# A nanobody on the helical face of a tick TTC21 protein

The binder covers a largely helical surface of a tetratricopeptide repeat protein 21A/21B N-terminal ARM repeat domain-containing protein from Ixodes ricinus. Leucines and an isoleucine form a hydrophobic patch there, with polar residues on one side and charged ones on the other.

Target sequence: MPEALFGKAKCFECSSELTKALEVINQAVVLYSGFVPALLEEMKIHLAMSDWDQMLDSCNRALSQDANCIEALVHIVLHLVCKNGDYKEGSDRLSELLLNLGKS

Starting nanobody (VHH): QVQLVESGGGLVQPGGSLRLSCAASGSIVLLRSIGWYRQAPGEQRESVASMRTLGSANYADSVKGRFTISRDNAKNTVALQMNSLKPEDTAVYYCHAELRRSGRSYDYWGQGTQVTVSS

This is the structural model for those sequences.
């Protein structure tokens, strides 16, 4: 069932119907709390809508399920750089992320 | 500006446990670090435990194995589980956050919560 809601949201995203995509993905998030793929898709939809605060909320929920969720951590870097203009902090965080994934 | 509010302090016997909690007014994932300091009367404030968004927790040697720091990113809270408490752990415990913004470092402190370990 969560895969069906996820797929439906993706169809709306492909059609640039972001409000409808968000409504559908929110259903998945509500029904299947802790389903990280839905939280990440919600995060991406909010980013596409330039809803930075809502994007960050989705990041936080994803990170509560998986503290090493790479996609959520990258979006935090996007927030720091693109929303806050904190280029040095964003760069430092990205470098830290790359180091933790393996050897530099 | 980040506001930090501590709770969970109190009086406990040696060997007992307490759980401190810190609520932050904003997203803790944007902070460079968040954690706990403590200060006993007449002593300098010292770091107890801290966390970065990515990476491991850091602990003072005197509390390793006894204290555990944890975070809830969705609720913007950080907790300190304190086990096997000793009279030497008696102090005011402060929540601390470091924010890096525009190349500057900003430190934010809570009001503190008293932990007393005594018979």
């Amino acid at each position: 069932m969560p895969e069906a809601l996820f797929g439906k949201a993706k169809c709306f995203e492909c059609s640039s119907e972001l409000t409808k995509a968000l409504e559908v993905i929110n259903q998945a998030v509500v029904l299947y709390s802790g389903f990280v793929p839905a939280l990440l898709e919600e995060m991406k939809i909010h980013l596409a809508m330039s809803d930075w605060d809502q994007m960050l909320d989705s990041c936080n929920r994803a990170l509560s399920q998986d503290a090493n969720c790479i996609e959520a951590l990258v979006h935090i870097v996007l927030h720091l750089v693109c929303k806050n203009g904190d280029y040095k902090e964003g760069s430092d965080r990205l470098s830290e992320l790359l180091l933790n994934l393996g050897k530099s | 500006q980040v506001q930090l509010v501590e709770s969970g302090g109190g009086l406990v016997q040696p060997g007992g446990s307490l759980r401190l909690s810190c609520a932050a007014s904003g997203s803790i994932v944007l902070l460079r670090s968040i954690g706990w300091y403590r200060q006993a009367p007449g002593e300098q404030r010292e770091s107890v435990a801290s966390m970065r968004t990515l990476g491991s927790a850091n602990y003072a040697d005197s509390v390793k194995g006894r204290f555990t720091i944890s975070r809830d990113n969705a609720k913007n809270t950080v907790a300190l589980q304190m086990n096997s408490l000793k009279p030497e752990d008696t102090a005011v415990y402060y929540c601390h956050a470091e924010l890096r913004r525009s190349g500057r470092s900003y430190d934010y402190w809570g009001q503190g919560t008293q932990v007393t370990v005594s018979s």

Numbering runs sequentially along each chain and follows no antibody scheme. All structures and outcomes here are computed from predicted interfaces, and none is measured. Each round makes substitutions in the nanobody and is compared with the parent, the best design up to that point.

## The charged contacts and the edge of CDR1

Round 1 changes arginine 101 to lysine in CDR3, where the arginine forms a salt bridge with target Asp86. Predicted affinity is lower. The model cannot place the variant reliably, so any reason is tentative, but lysine may not reproduce arginine's reach.

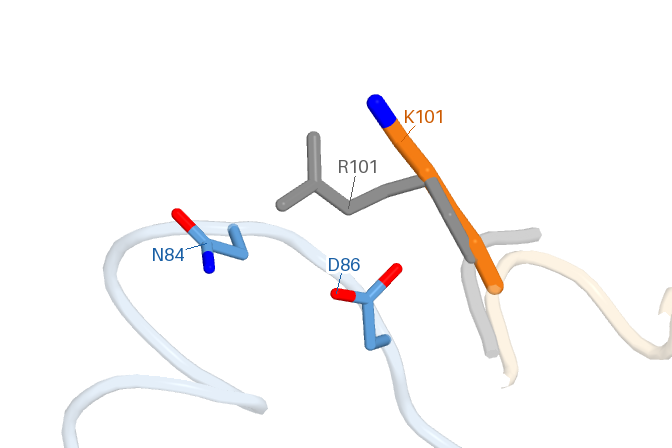
Arginine 101 to lysine near target Asn84 and Asp86, with the old side chain gray, the new one orange and target residues blue. Here and below, any dashes link polar atoms that lie close in one sampled model; only those that persist from model to model count as bonds in the text.

Round 2 combines arginine 52 to lysine with threonine 53 to isoleucine in CDR2. The arginine pairs with target Glu96, and the threonine hydrogen-bonds to target Arg93. Together the substitutions are predicted to be tolerated, with no real gain, so the parent stays. Lys52 only grazes Glu96, while Ile53 rests against target Leu73 and Arg93. New packing may offset the lost polar contacts.

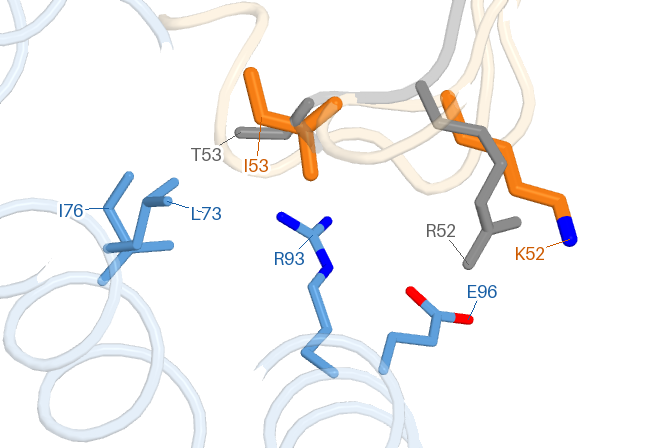
Arginine 52 to lysine and threonine 53 to isoleucine, with target Leu73, Ile76, Arg93 and Glu96.

In round 3, arginine 32 to lysine alters a CDR1 salt bridge to target Glu89. The variant is less likely to bind, by the model. Its pose is uncertain, but the result suggests that positive charge alone is insufficient here.

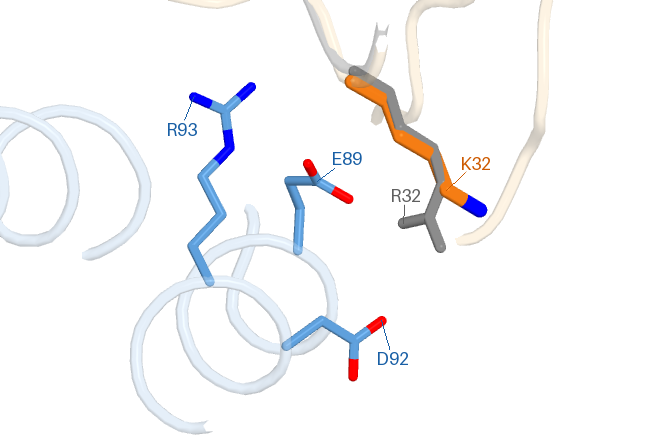
Arginine 32 to lysine, with target Glu89, Asp92 and Arg93.

Round 4 takes serine 27 to threonine, at a CDR1 position touching target Leu56. This design ranks lower. With no dependable pose, there are no contacts to explain why an added methyl group hurts.

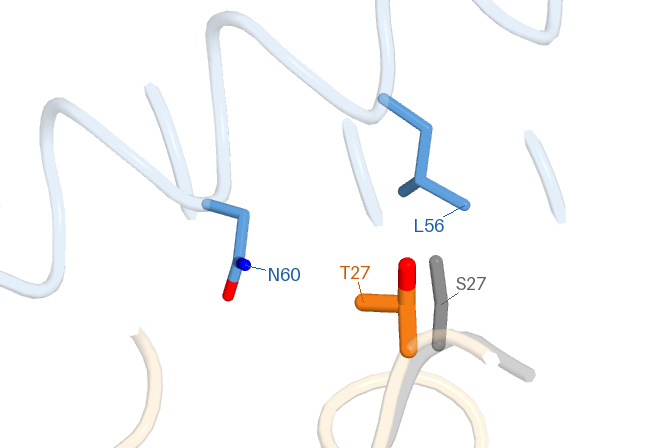
Serine 27 to threonine beside target Leu56 and Asn60.

## Around target Arg93 and its charged neighbors

Round 5 changes leucine 31 to tyrosine, where the binder's backbone hydrogen-bonds to target Arg93. The substitution is predicted to be advantageous and is carried forward. The backbone bond persists, binder Arg32 lies closer against target Glu89, and binder Arg101 loses its bridge to target Asp86. Tyrosine makes no new contact itself, so its effect may be indirect, through loop shape.

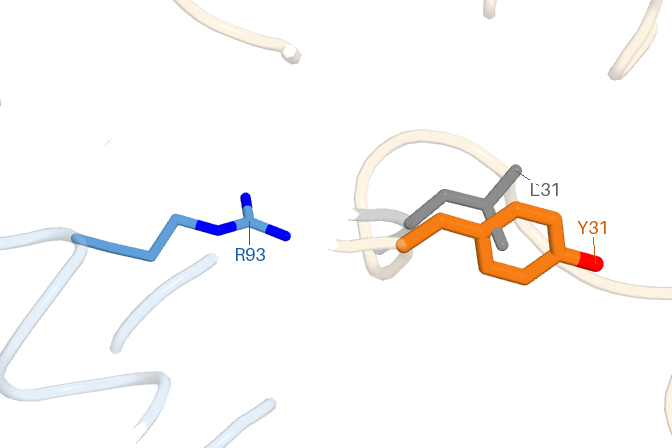
Leucine 31 to tyrosine next to target Arg93.

Round 6 pairs tyrosine 31 to lysine with arginine 100 to glutamine. Tyr31 makes the backbone bond just described. Binder Arg100 touches target Glu89 and bridges to Asp92, but also sits near the target's positive Lys88. Predicted affinity is higher, and both substitutions enter the parent. Lys31 keeps the backbone bond, and Gln100 lies against Lys88 and Glu89. Relief of repulsion could help, although binder Arg32 now approaches Lys88, and neither substitution can be credited alone.

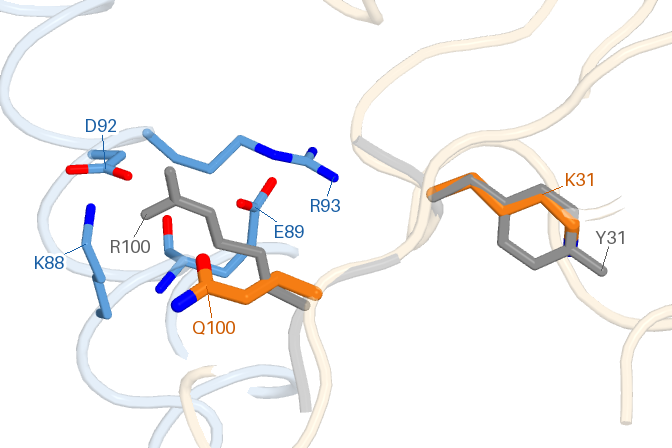
Tyrosine 31 to lysine and arginine 100 to glutamine, with target Lys88, Glu89, Asp92 and Arg93.

Round 7 tries arginine 32 to histidine. By now this arginine bridges to both Glu89 and Asp92 on the target. The variant is expected to be a much weaker binder. It has no reliable pose, but short, mostly neutral histidine is probably a poor partner for those carboxylates.

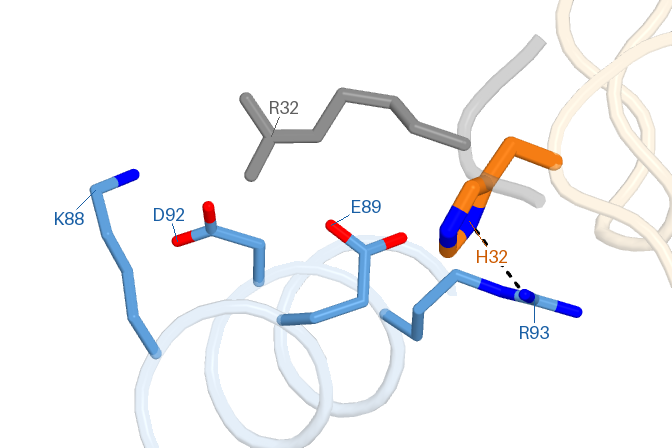
Arginine 32 to histidine, with target Lys88, Glu89, Asp92 and Arg93.

Round 8 is arginine 52 to glycine, replacing a side chain that pairs with target Glu96 despite lying near target Arg93. Predicted affinity drops sharply. Gly52 makes no lasting contact, and binder Thr53 shifts its hydrogen bond from Arg93 to Glu96. That neutral bond apparently cannot replace the charged side chain.

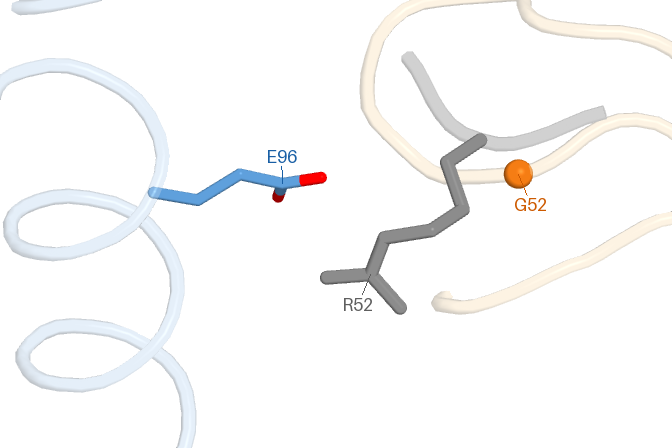
Arginine 52 to glycine near target Glu96.

## The hydrophobic patch and the flanking loops

Round 9 introduces serine 27 to aspartate and valine 29 to aspartate. The serine touches target Leu56, while the valine contacts target Ile76 and bonds through its backbone to Arg93. The pair is predicted to be highly damaging. No trustworthy pose emerges, though burying carboxylates against hydrophobic residues would plausibly be costly.

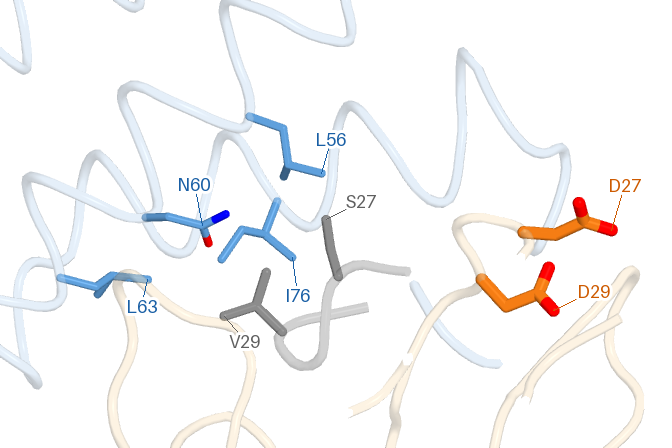
Serine 27 to aspartate and valine 29 to aspartate, laid onto the parent's pose, with target Leu56, Asn60, Leu63 and Ile76.

Round 10 combines leucine 30 to methionine with glutamine 100 to arginine. The leucine nestles among target Leu56, His79 and Leu80, and the glutamine contacts target Lys88 and Glu89. The design ranks far lower. Its placement is uncertain, and altered packing, renewed repulsion from Lys88, or both could be responsible.

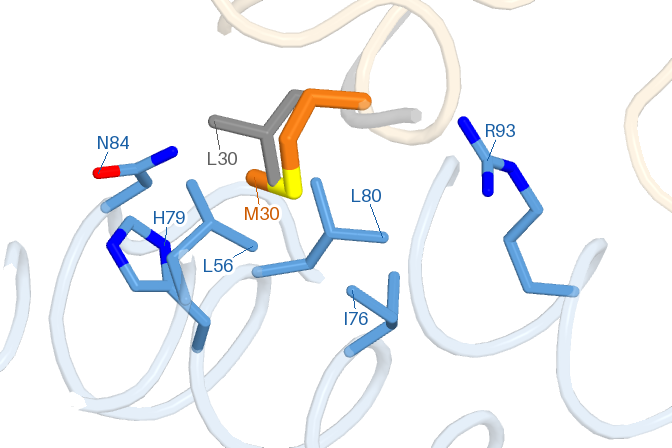
Leucine 30 to methionine, with target Leu56, Ile76, His79, Leu80, Asn84 and Arg93.

Round 11 trims valine 29 to alanine at the contact with target Ile76. Predicted affinity is essentially unchanged, and the parent keeps valine. Alanine still reaches Ile76, while binder Ser27 and framework Asp72 gain hydrogen bonds to target Asn60 and Ser64, respectively. Valine's extra bulk therefore seems dispensable.

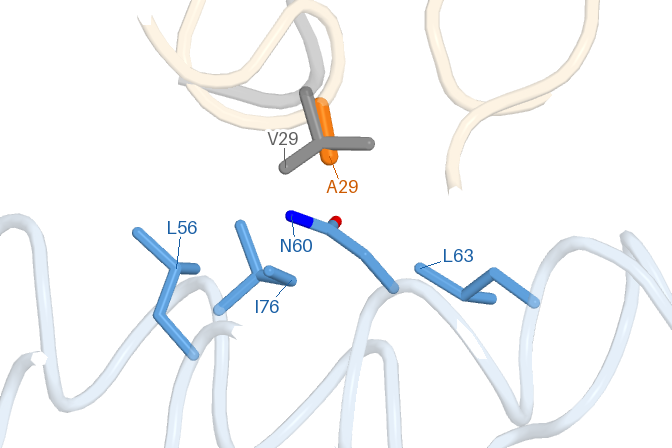
Valine 29 to alanine, with target Leu56, Asn60, Leu63 and Ile76.

Round 12 changes arginine 52 to glutamine at the salt bridge with target Glu96. By the model, this variant is far less likely to bind. Its pose is unresolved. Both neutral replacements fare badly, whereas lysine is tolerated alongside Ile53, which suggests that positive charge matters here.

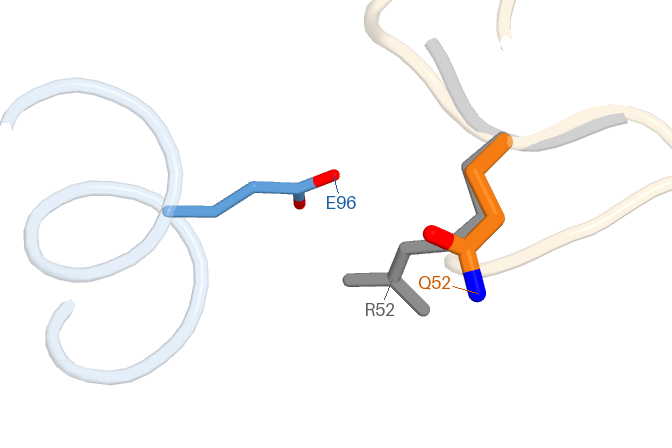
Arginine 52 to glutamine near target Glu96.

Round 13 makes leucine 30 to lysine and leucine 54 to proline. Leu30 occupies the hydrophobic patch, and Leu54 in CDR2 lies against target Glu96, Leu97 and Asn100. The result ranks far below the parent. The model finds no convincing placement. A buried charge and a proline-constrained loop are both plausible causes that this round cannot separate.

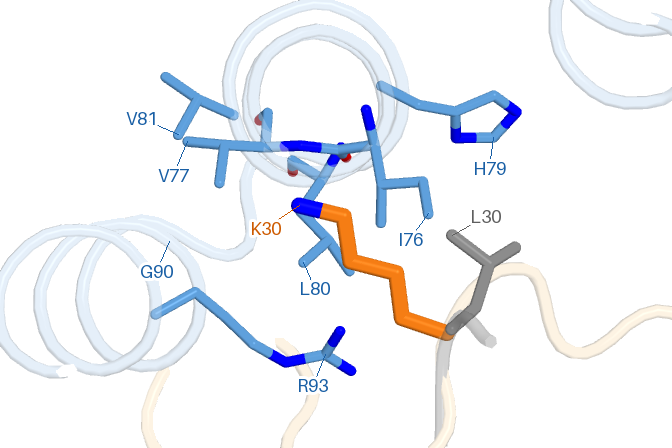
Leucine 30 to lysine, laid onto the parent's pose, with target Ile76, Val77, His79, Leu80, Val81, Gly90 and Arg93.

Round 14 takes valine 29 to leucine, again at the contact with target Ile76. Predicted affinity is much lower. Leucine keeps that contact and also reaches target Cys59, Asn60 and Leu63. Touching more residues need not mean fitting better, and the larger side chain may crowd the site.

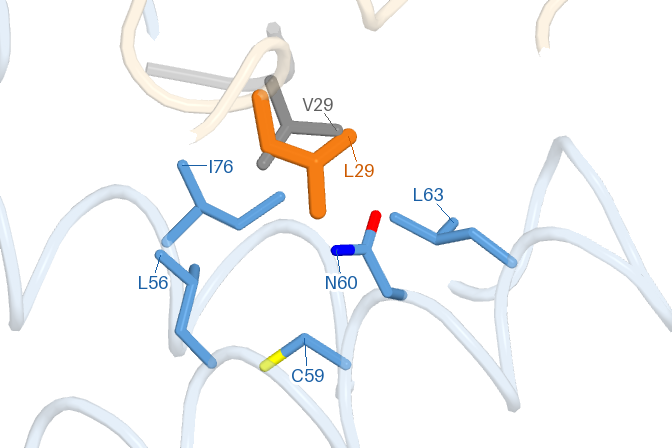
Valine 29 to leucine, with target Leu56, Cys59, Asn60, Leu63 and Ile76.

## The CDR1 and CDR2 contacts on either side of target Arg93

Round 15 reverses a charge with lysine 31 to glutamate, at a residue whose backbone bonds to target Arg93. The variant is expected to be a weaker binder. That bond survives and binder Arg101 regains target Asp86, but binder Thr53 loses its hydrogen bond to Arg93. The contacts give no clear explanation, though the nearby acidic target residues might disfavor another negative charge.

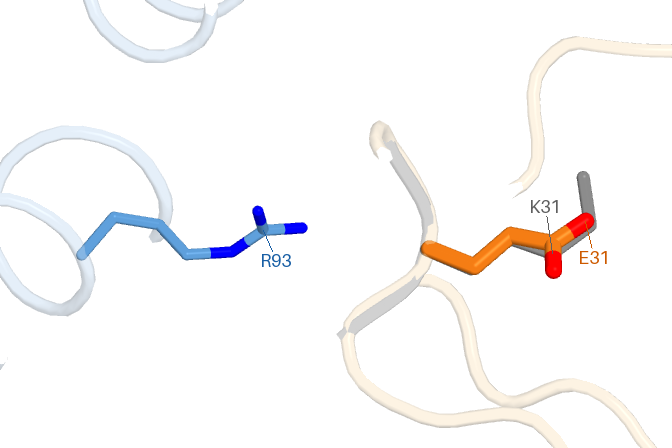
Lysine 31 to glutamate next to target Arg93.

Round 16 changes leucine 54 to tyrosine, where leucine meets target Glu96, Leu97 and Asn100. The substitution is predicted to be severely damaging. Tyrosine contacts target Leu73, Arg93 and Glu96 and hydrogen-bonds to the Arg93 backbone, but leaves Leu97 and Asn100. The ring probably cannot settle where leucine does.

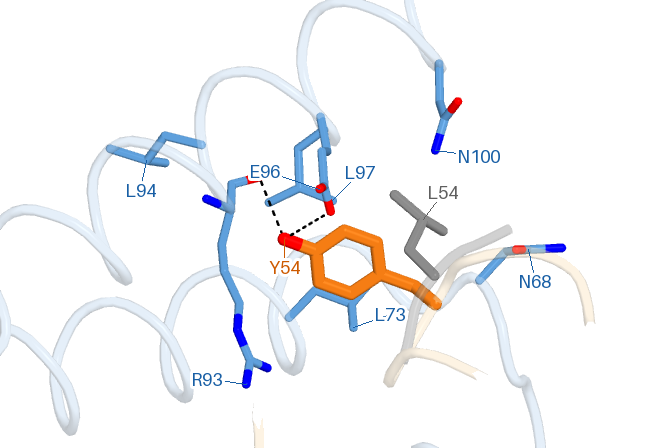
Leucine 54 to tyrosine, with target Asn68, Leu73, Arg93, Leu94, Glu96, Leu97 and Asn100.

Round 17 tests leucine 30 to methionine alone, against target Leu56, His79 and Leu80. It ranks lower. Methionine keeps those contacts and adds target Ile76, so the loss may reflect its flexibility or a poorer fit. The drop is smaller than in round 10, suggesting that Arg100 adds to the harm there.

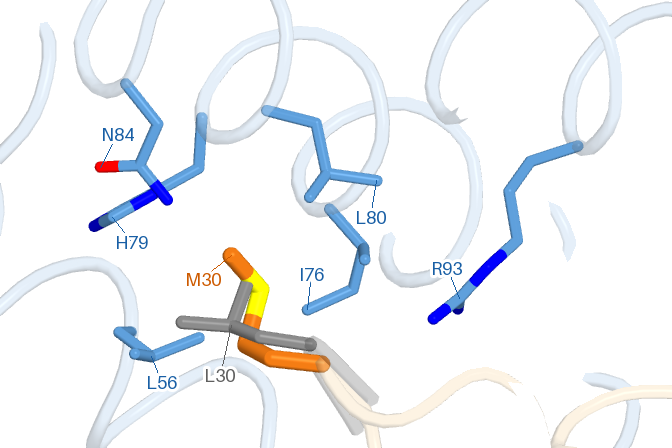
Leucine 30 to methionine, with target Leu56, Ile76, His79, Leu80, Asn84 and Arg93.

Round 18 swaps valine 29 to threonine, changing the side chain that touches target Ile76. Predicted affinity is much higher, and this becomes the parent. Threonine retains Ile76 and the backbone bond to target Arg93, and adds a hydrogen bond to target Asn60. Binder Ser27 also bonds to Asn60, and binder Asp72 to target Ser64. Those last bonds appear with alanine too, without benefit, so the likely advantage is threonine's own hydroxyl on a valine-sized side chain.

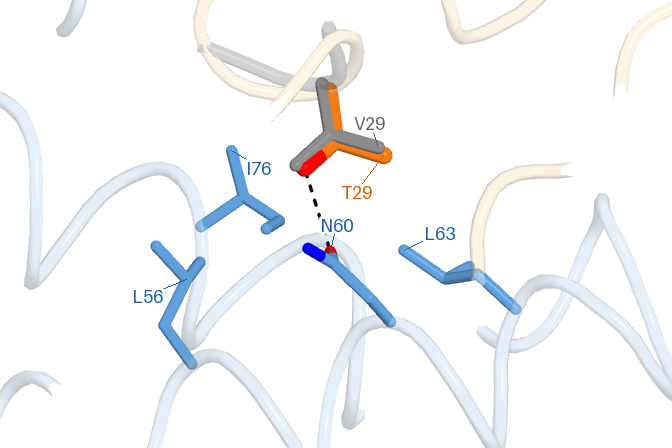
Valine 29 to threonine, with target Leu56, Asn60, Leu63 and Ile76.

Round 19 changes threonine 29 to isoleucine, where threonine contacts target Asn60 and Ile76. The design is expected to be a far weaker binder. Isoleucine keeps Ile76 but loses Asn60, and binder Ser27 parts from target Leu56 and Asn60. This supports a preference for a small side chain with a hydroxyl.

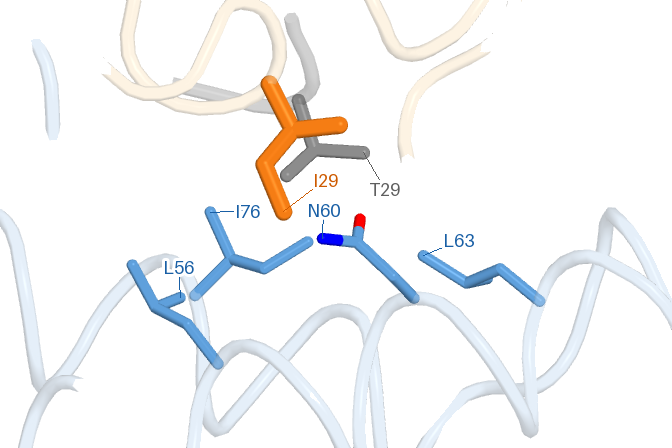
Threonine 29 to isoleucine, with target Leu56, Asn60, Leu63 and Ile76.

## The assembled interface

The best design overall comes from round 18 and differs from the start by Thr29, Lys31 and Gln100. It ranks far higher than the starting nanobody, and its interface is predicted with confidence.

Final sequence: QVQLVESGGGLVQPGGSLRLSCAASGSITLKRSIGWYRQAPGEQRESVASMRTLGSANYADSVKGRFTISRDNAKNTVALQMNSLKPEDTAVYYCHAELQRSGRSYDYWGQGTQVTVSS

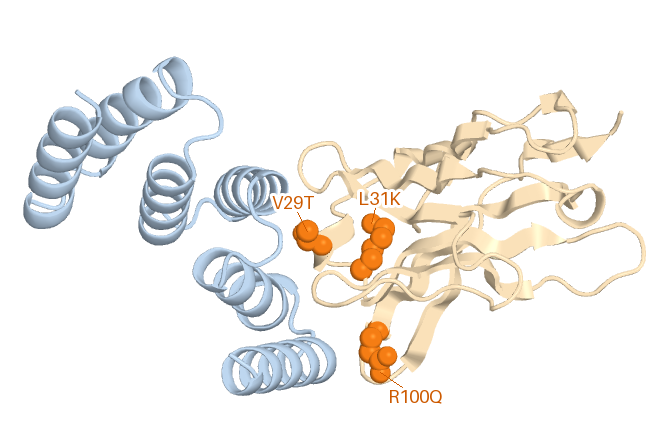
The whole final complex, with the target pale blue, the binder pale orange and side chains that differ from the start as orange spheres.

The predictions favor a binder anchored by CDR1, whose backbone at positions 29 to 31 hydrogen-bonds to target Arg93. They prefer serine at 27 and threonine at 29, both bonding to target Asn60, and leucine at 30 against target Leu56, His79 and Leu80. In CDR2 they favor leucine at 54 against target Leu73, Leu97 and Asn100.

On the charged side, the model prefers arginine at 32 for target Glu89 and Asp92, and a positive residue at 52 for target Glu96. Lysine at 31 and neutral glutamine at 100 are favored as a combination. The predictions argue against larger hydrophobic side chains at 29, charges in the hydrophobic patch, glutamate at 31, tyrosine at 54, and neutral replacements at 32 or 52.